# Fitting a helical minibinder to a nonpolar patch with a polar rim

A site that mixes oily and charged side chains poses a chemical problem: a binder must cover the hydrocarbon without stranding polar groups away from water. This target, an unannotated protein from a freshwater metagenome (possibly one domain of it), presented leucines, valines and a tryptophan on its helices, bordered by charged residues and a loop.

Target sequence: MPISNLDQTKKALRELLNSWGKIGMTHRDKRASLDARVQVVETVVKEAEAELWRKTDPAAKARAQEVVKQLSDSIENYEKIAAKSDAAGNSKKASEARESATARKVWLEEALKGLAEFN

Starting minibinder, 82 residues: DDEFLKKLEKLKRDFENSFEETSAQFEEVLEAMKEGGGDGGDEDDELEEELRNLIDELKTMSDTYFDRFIELLEERARKLKQ

Structure prediction before any mutation:
């Protein structure tokens, strides 16, 4: 969603609300109907703004990046443990380390999907 | 886009022109009532009805203006959700 489209819509909505307050020459029942429609538009704009903020929040993005890094580092460590355990003939420990790495790869895939939603 | 802003500017300009023209008619009728003395005769009743008609016309112009303004915003809001 382009930022300029949201900004233009917010400005037009603000202008409507200003005009709404200045022009008191309306039929009362029609005004109530129009007000309900304005409130729906206000909600849509607020939700779009909140979504944009979420996607550009640098602290939230940094947290998502840190989760990805921690999972990647953990996977690397368990793969090293598995290799060392194989070399030492400890197949049980090697298998357990690979299972731990595999589980974390599933979690990493989910974490990467979450990170891709940021701008 | 530019089409949205162009439609909005035309809507605003058309409303302002019509509203000012009808408001001027309202002021002329109000001035005629003051010249007539305001004693509640048949002529004053006709002028009062004209004032009520002009007020209703101004309200209808405003209703139409806001309705069309909101239609433009509703169309824009649908695009934001896409």
């Amino acid at each position: 969603m382009p930022i300029s489209n949201l900004d233009q819509t917010k400005k037009a909505l603000r202008e409507l609300l200003n005009s709404w307050g200045k022009i008191g020459m309306t039929h009362r029942d029609k005004r109530a109907s129009l007000d309900a429609r304005v409130q729906v538009v206000e909600t849509v704009v607020k939700e779009a703004e909140a979504e944009l903020w979420r996607k550009t929040d640098p602290a939230a993005k940094a947290r998502a990046q840190e989760v990805v890094k921690q999972l990647s580092d953990s996977i690397e460590n368990y793969e090293k443990i598995a290799a060392k355990s194989d070399a030492a003939g400890n197949s049980k420990k090697a298998s357990e380390a690979r299972e731990s790495a595999t589980a974390r790869k599933v979690w990493l895939e989910e974490a990467l999907k979450g990170l891709a939603e940021f701008n | 886009d530019d089409e949205f802003l162009k439609k909005l500017e035309k809507l605003k300009r058309d409303f302002e022109n019509s509203f000012e023209e009808t408001s001027a008619q309202f002021e002329e009728v109000l001035e005629a009532m003051k010249e007539g003395g305001g004693d509640g005769g048949d002529e004053d009743d006709e002028l009062e009805e004209e004032l009520r008609n002009l007020i209703d016309e101004l309200k209808t112009m405003s209703d139409t203006y806001f309705d069309r303004f909101i239609e433009l915003l509703e169309e824009r809001a649908r695009k934001l959700k896409q």

Every structure and shift in binding described here was computed, not measured. Each mutant was built on the current lead, the best design up to that point, and all changes were in the binder.

## 1. Asp1→Ser/Lys59→Thr/Asp63→Glu/Phe69→Tyr

With these changes, the predicted affinity for the target rose. On the binder's second helix, Tyr69 kept the ring's contacts with target Ala12 and Leu16 and added a hydrogen bond to the Ala12 backbone. The longer Glu63 retained the hydrogen bonds to target His27 and also reached Thr26, while Thr59 let go of target Met25. Ser1, like the aspartate, only grazed the target.

Adding a hydrogen bond without sacrificing packing may have helped, but neighbouring contacts also shifted and no change was tested alone. This mutant became the current lead.

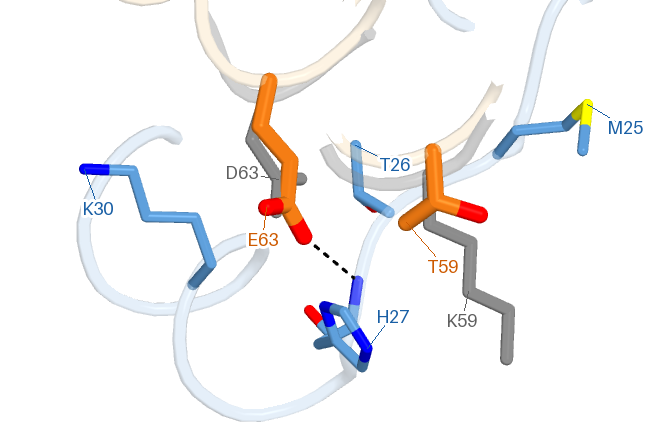
Asp63→Glu and Lys59→Thr beside target Met25, Thr26, His27 and Lys30, with old side chains gray, new ones orange and target residues blue. Only one of the repeated predictions is pictured each time, with dashes for its possible hydrogen bonds; some don't hold up in repeat predictions, and the text doesn't count them.

## 2. Leu5→Glu/Phe19→Arg/Ile70→Lys/Ala77→Arg

In this mutant, predicted binding was greatly diminished. No reliable complex emerged. Binder Ile70 had nestled among target Leu16, Trp20, Leu34, Arg37 and Val38, and the other replaced residues had also supplied nonpolar packing. Burying charges in their place was probably too costly.

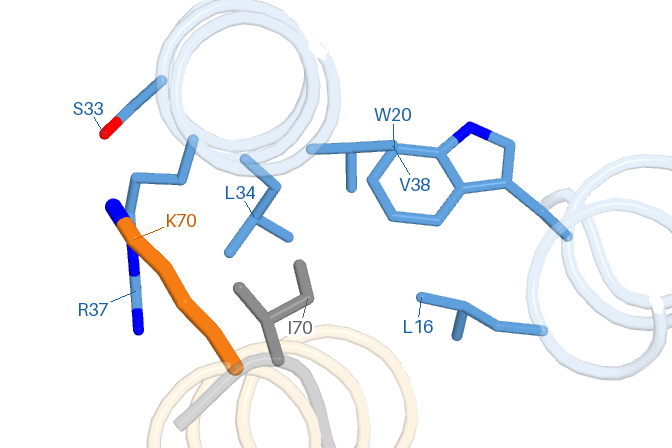
Ile70→Lys overlaid on the lead's pose, among target Leu16, Trp20, Leu34, Arg37 and Val38.

## 3. Phe15→Trp/Phe66→Tyr/Tyr69→Ser/Glu74→Lys

Once the binder acquired these changes, the complex was expected to be far less stable. Its geometry was uncertain, leaving only the old contacts as clues. Ser69 removed the ring that had covered target Ala12 and Leu16, and Lys74 put a like charge where glutamate had paired with target Arg37.

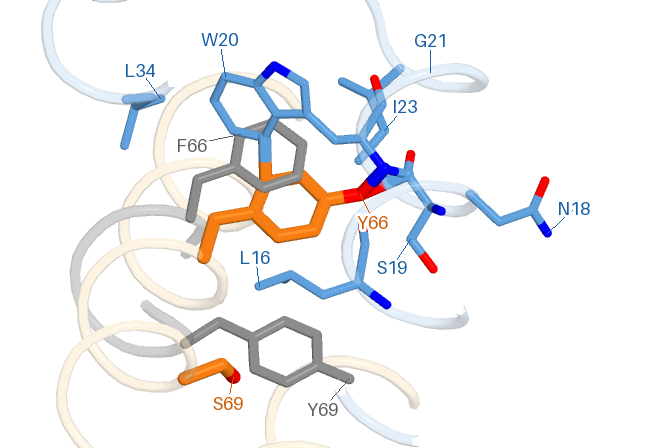
Phe66→Tyr and Tyr69→Ser with target Leu16, Ser19, Trp20 and Ile23.

## 4. Phe19→Leu/Asp67→Gln/Ile70→Tyr/Leu80→Ile

With this set, the binder was predicted to hold the target much less firmly. It could not be placed with confidence. Tyr70 may have been too bulky for the space beside target Trp20 and Leu34, and neutral Gln67 could not maintain the salt bridge to target Arg37.

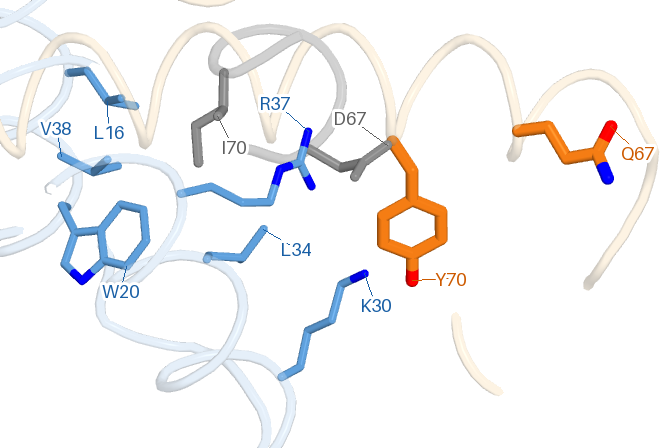
Ile70→Tyr and Asp67→Gln overlaid on the lead's pose, near target Trp20, Lys30, Leu34 and Arg37.

## 5. Phe4→Glu/Leu80→Met

With this pair, the computed affinity fell. Binder Phe4 had rested on target Ala12, whereas Glu4 found no lasting partner. Met80 kept leucine's contacts with target Met1, Leu6 and Thr9, so the missing ring offered the more visible explanation, although the effects were not separated.

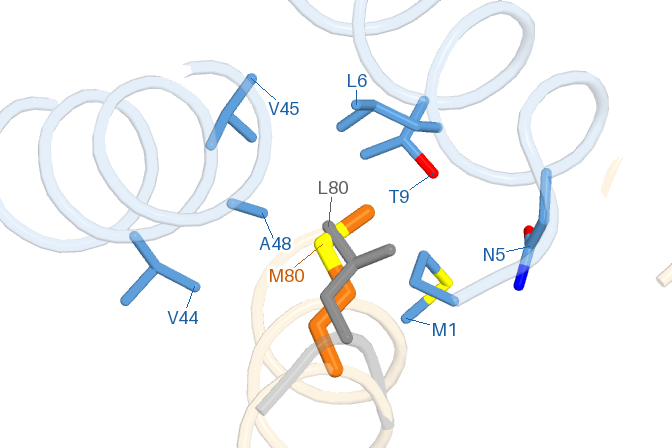
Leu80→Met beside target Met1, Leu6 and Thr9.

## 6. Leu73→Met/Leu80→Ala

This mutant showed sharply diminished binding in the prediction. No trustworthy arrangement was found. Binder Leu73 had fitted against target Ala12, Leu13 and Val41. Flexible methionine may have filled that space less well, while Ala80 was probably too short to cover target Leu6 and Thr9.

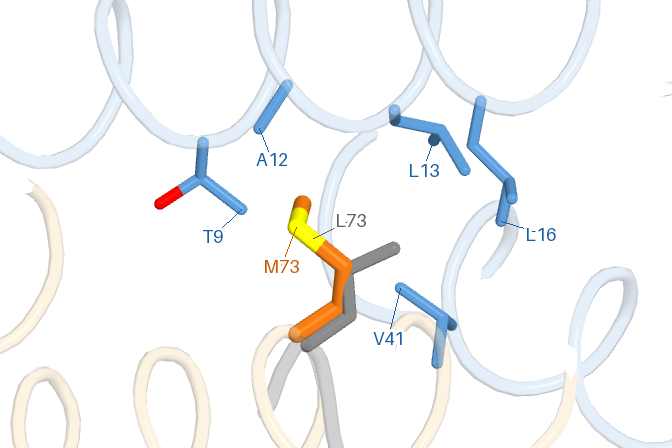
Leu73→Met overlaid on the lead's pose, among target Ala12, Leu13, Leu16 and Val41.

## 7. Glu74→Trp/Leu80→Val

After these changes, the modelled complex was less stable. Trp74 traded the salt bridge with target Arg37 for packing against Val40 and Val41. The shorter Val80 retained only target Met1, and binder Ile70 lost touch with target Leu16 and Trp20. The added aromatic surface apparently did not repay those losses.

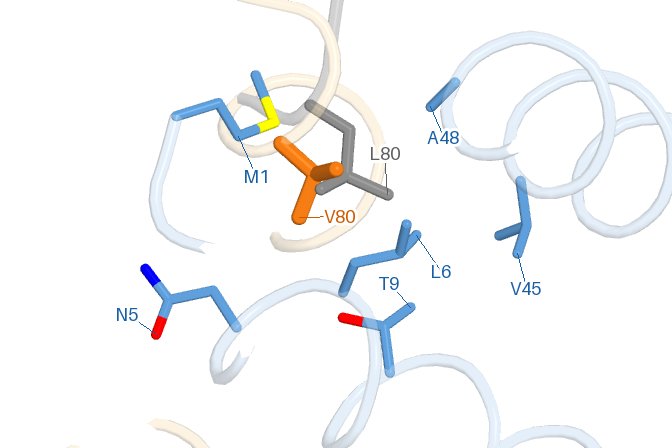
Leu80→Val with target Met1, Leu6 and Thr9.

## 8. Gly36→Ala/Asp39→Pro/Leu58→Met/Glu63→Asp

With these changes, the binder's predicted grip loosened. The contacts did not explain why: Met58 still lay against target Met25, Asp63 kept glutamate's partners, and binder positions 36 and 39 had no consistent target contact before or after.

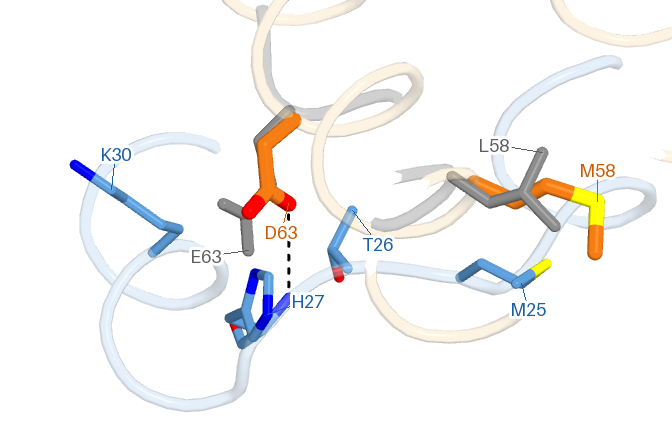
Glu63→Asp and Leu58→Met beside target Met25, Thr26, His27 and Lys30.

## 9. Phe19→Tyr/Glu74→Met

With this pair, the predicted affinity dropped steeply. Tyr19 stayed on target Ile23 but lost Met25, perhaps because its hydroxyl suited that nonpolar spot poorly. Met74, like tryptophan earlier, settled on target Val40 and Val41 at the expense of the Arg37 salt bridge.

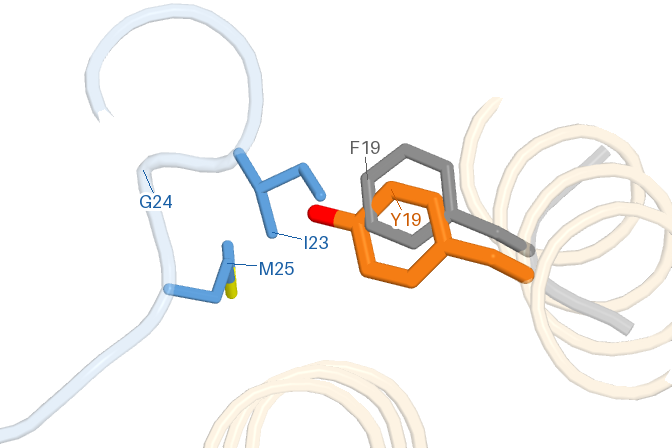
Phe19→Tyr beside target Ile23, Gly24 and Met25.

## 10. Glu63→Phe/Leu80→Pro

For this mutant, computed binding was severely weakened. The binder had no dependable placement. Phenylalanine could not reproduce Glu63's hydrogen bonds to target His27, and proline, which lacks a backbone amide hydrogen, may have distorted the end of the binder's second helix.

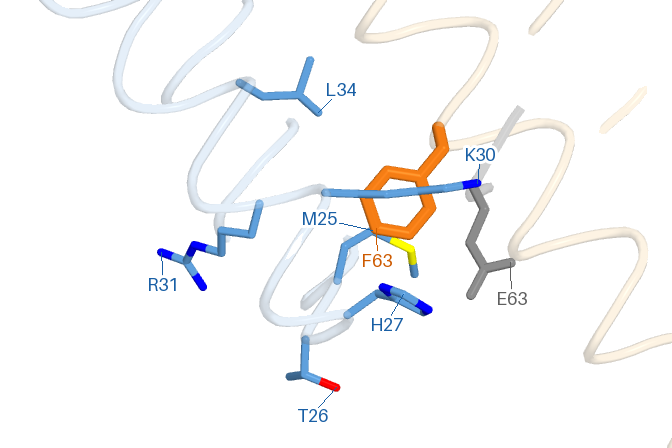
Glu63→Phe with target Thr26, His27 and Lys30.

## 11. Tyr69→Glu/Ala77→Met

When the binder took on these changes, the predicted complex became less stable. The binder also sat differently: Glu69 hydrogen-bonded to the backbone of target Leu52 instead of Ala12, and Met77 left target Val44 and merely brushed Ala116. A charge facing target Leu16, or extra bulk against Val44, may have disfavoured the original arrangement.

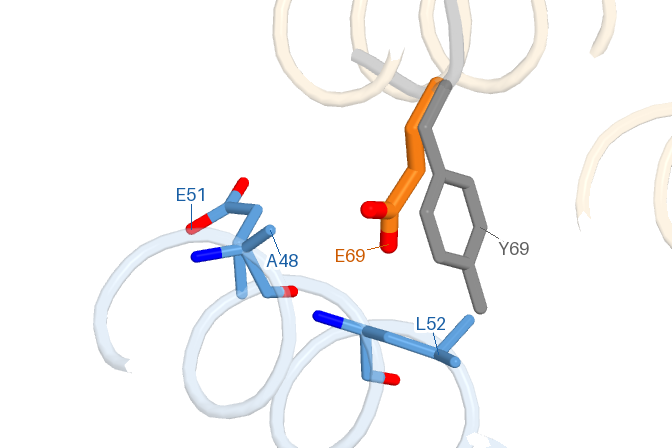
Tyr69→Glu near target Ala48, Glu51 and Leu52, with the old binder overlaid on the new pose.

## 12. Glu74→Phe/Leu80→His

With this pair, the binder was expected to hold on far more weakly. No convincing bound structure resulted. Phe74 removed the charge that had complemented target Arg37, and polar His80 was plausibly a poor substitute for leucine against target Met1 and Leu6.

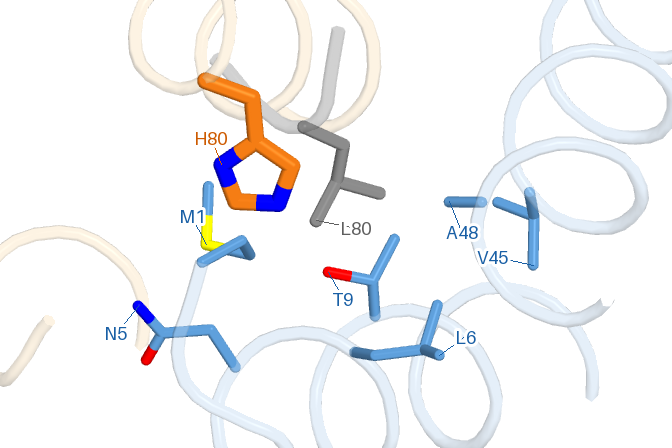
Leu80→His overlaid on the lead's pose, near target Met1, Leu6 and Thr9.

## 13. Glu63→Ser/Phe66→Ala/Asp67→Glu/Leu80→Phe

With this set, the modelled affinity declined. Phe80 extended its packing to target Asn5, Val45 and Ala48, but Ala66 kept only target Trp20 from the ring's broad footprint. Ser63 lost the hydrogen bond to the side chain of target His27, and Glu67 touched target Leu34 instead of pairing with Arg37. Wider contact at the helix tip seemingly could not offset these losses.

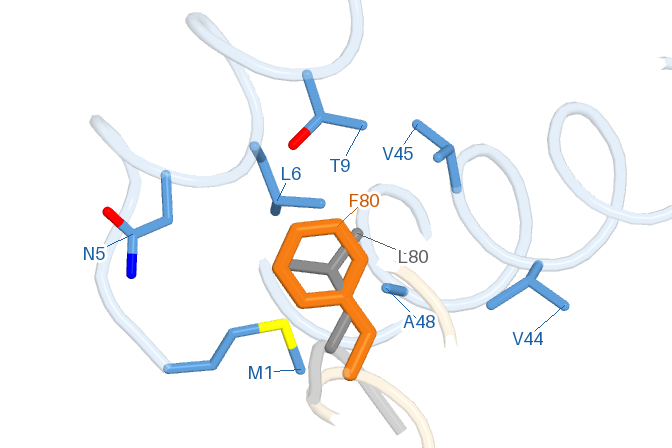
Leu80→Phe among target Met1, Asn5, Leu6, Thr9, Val45 and Ala48.

## 14. Asp56→Glu/Phe66→Leu

In this mutant, predicted binding was enhanced. Leu66 kept target Trp20 and Ile23, gave up Leu16, Ser19 and Thr26, and gained Leu34. Nearby, binder Tyr65 met target Ile23 and binder Thr59 reached target Met25. Position 56 made no lasting contact in either form.

Leucine may have fitted better than the ring while retaining bulk that alanine lacked, though a contribution from Glu56 could not be excluded. Both changes were carried into the current lead.

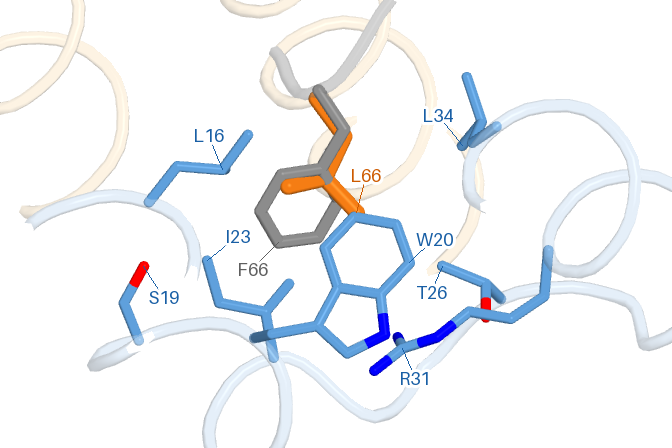
Phe66→Leu among target Leu16, Trp20, Ile23 and Leu34.

## 15. Phe15→Tyr/Tyr65→Ile/Asp67→Ala/Glu74→Ser

With these changes in place, the complex was computed to be much less stable. Its structure could not be assigned reliably. In the current lead, Asp67 had formed salt bridges with target Lys30 and Arg37, and Glu74 with Arg37. Removing both acids probably hurt, and the other changes may have disturbed packing on target Ile23.

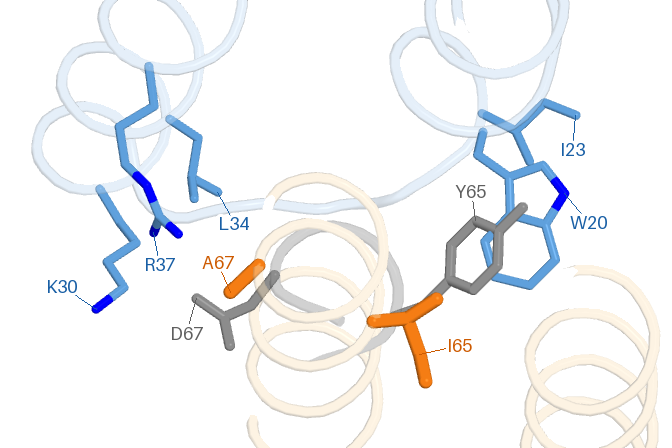
Asp67→Ala and Tyr65→Ile with target Ile23, Lys30 and Arg37.

## 16. Ser1→Arg/Glu63→His/Glu74→Gln/Ala77→Tyr

With this set, the binder's predicted hold was far weaker. No clear binding mode emerged. The changes removed acids beside target Lys30 and Arg37 and placed a large ring where Ala77 had met target Val44, suggesting both poorer charge pairing and crowding.

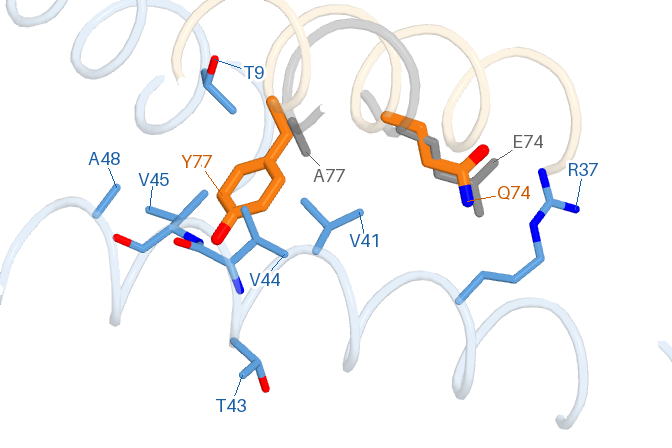
Ala77→Tyr and Glu74→Gln overlaid on the lead's pose, near target Arg37, Val41 and Val44.

## 17. Val29→Leu/Glu71→Ser

With this pair, the predicted affinity stayed about where it was. Ser71 hydrogen-bonded to target Arg37, which glutamate had only skimmed, but binder Asp67 lost its salt bridge to target Lys30, perhaps cancelling the gain. Position 29 remained outside the interface. The current lead was kept.

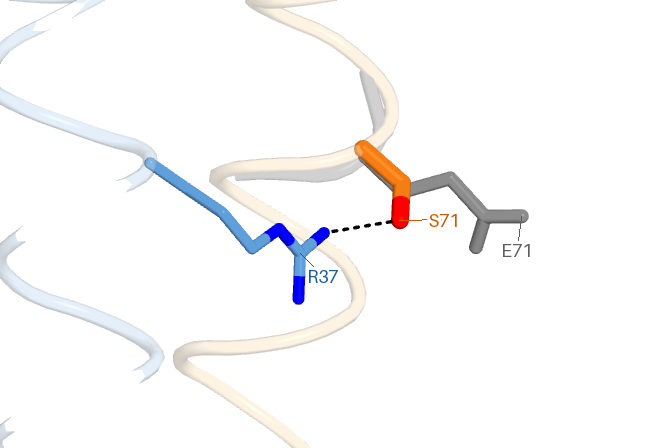
Glu71→Ser beside target Arg37.

## What this target wants from a binder

The best design was mutant 14, predicted to bind far better than the start. It carried Asp1→Ser/Asp56→Glu/Lys59→Thr/Asp63→Glu/Phe66→Leu/Phe69→Tyr, and its interface was modelled with confidence.

Final sequence: SDEFLKKLEKLKRDFENSFEETSAQFEEVLEAMKEGGGDGGDEDDELEEELRNLIEELTTMSETYLDRYIELLEERARKLKQ

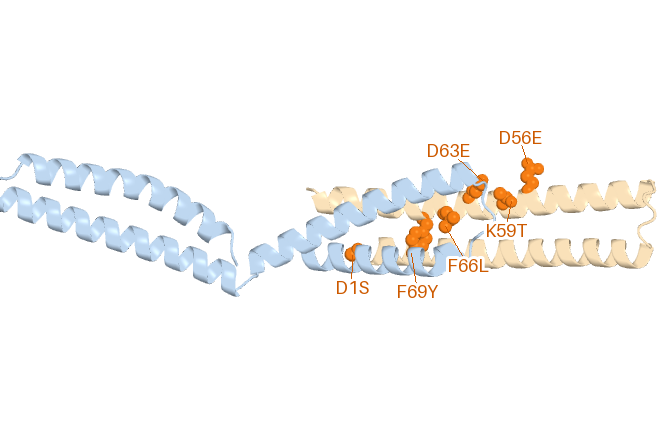
The whole final complex, with the target pale blue, the binder pale orange and side chains that differ from the start as orange spheres.

The predictions favoured a stripe of medium-sized nonpolar side chains along the binder's second helix: Leu66 and Ile70 against target Trp20 and Leu34, Leu73 against target Leu13 and Val41, and Leu80 against target Leu6. Small Ala77 suited target Val44, while Tyr69 combined packing with a hydrogen bond to the backbone of target Ala12. From the first helix, Phe4, Phe15 and Phe19 covered target Ala12, Ile23 and Met25, respectively.

At the rim, they favoured acids: Glu63 for target His27, Asp67 for target Lys30 and Arg37, and Glu74 for that same arginine.

Because changes always came in groups, each preference remained an inference. Taken together, the predictions argued against putting charges in the nonpolar stripe, large rings at binder positions 70 or 77, or alanine at 66 or 80, and against trading the rim's salt bridges for more hydrophobic contact.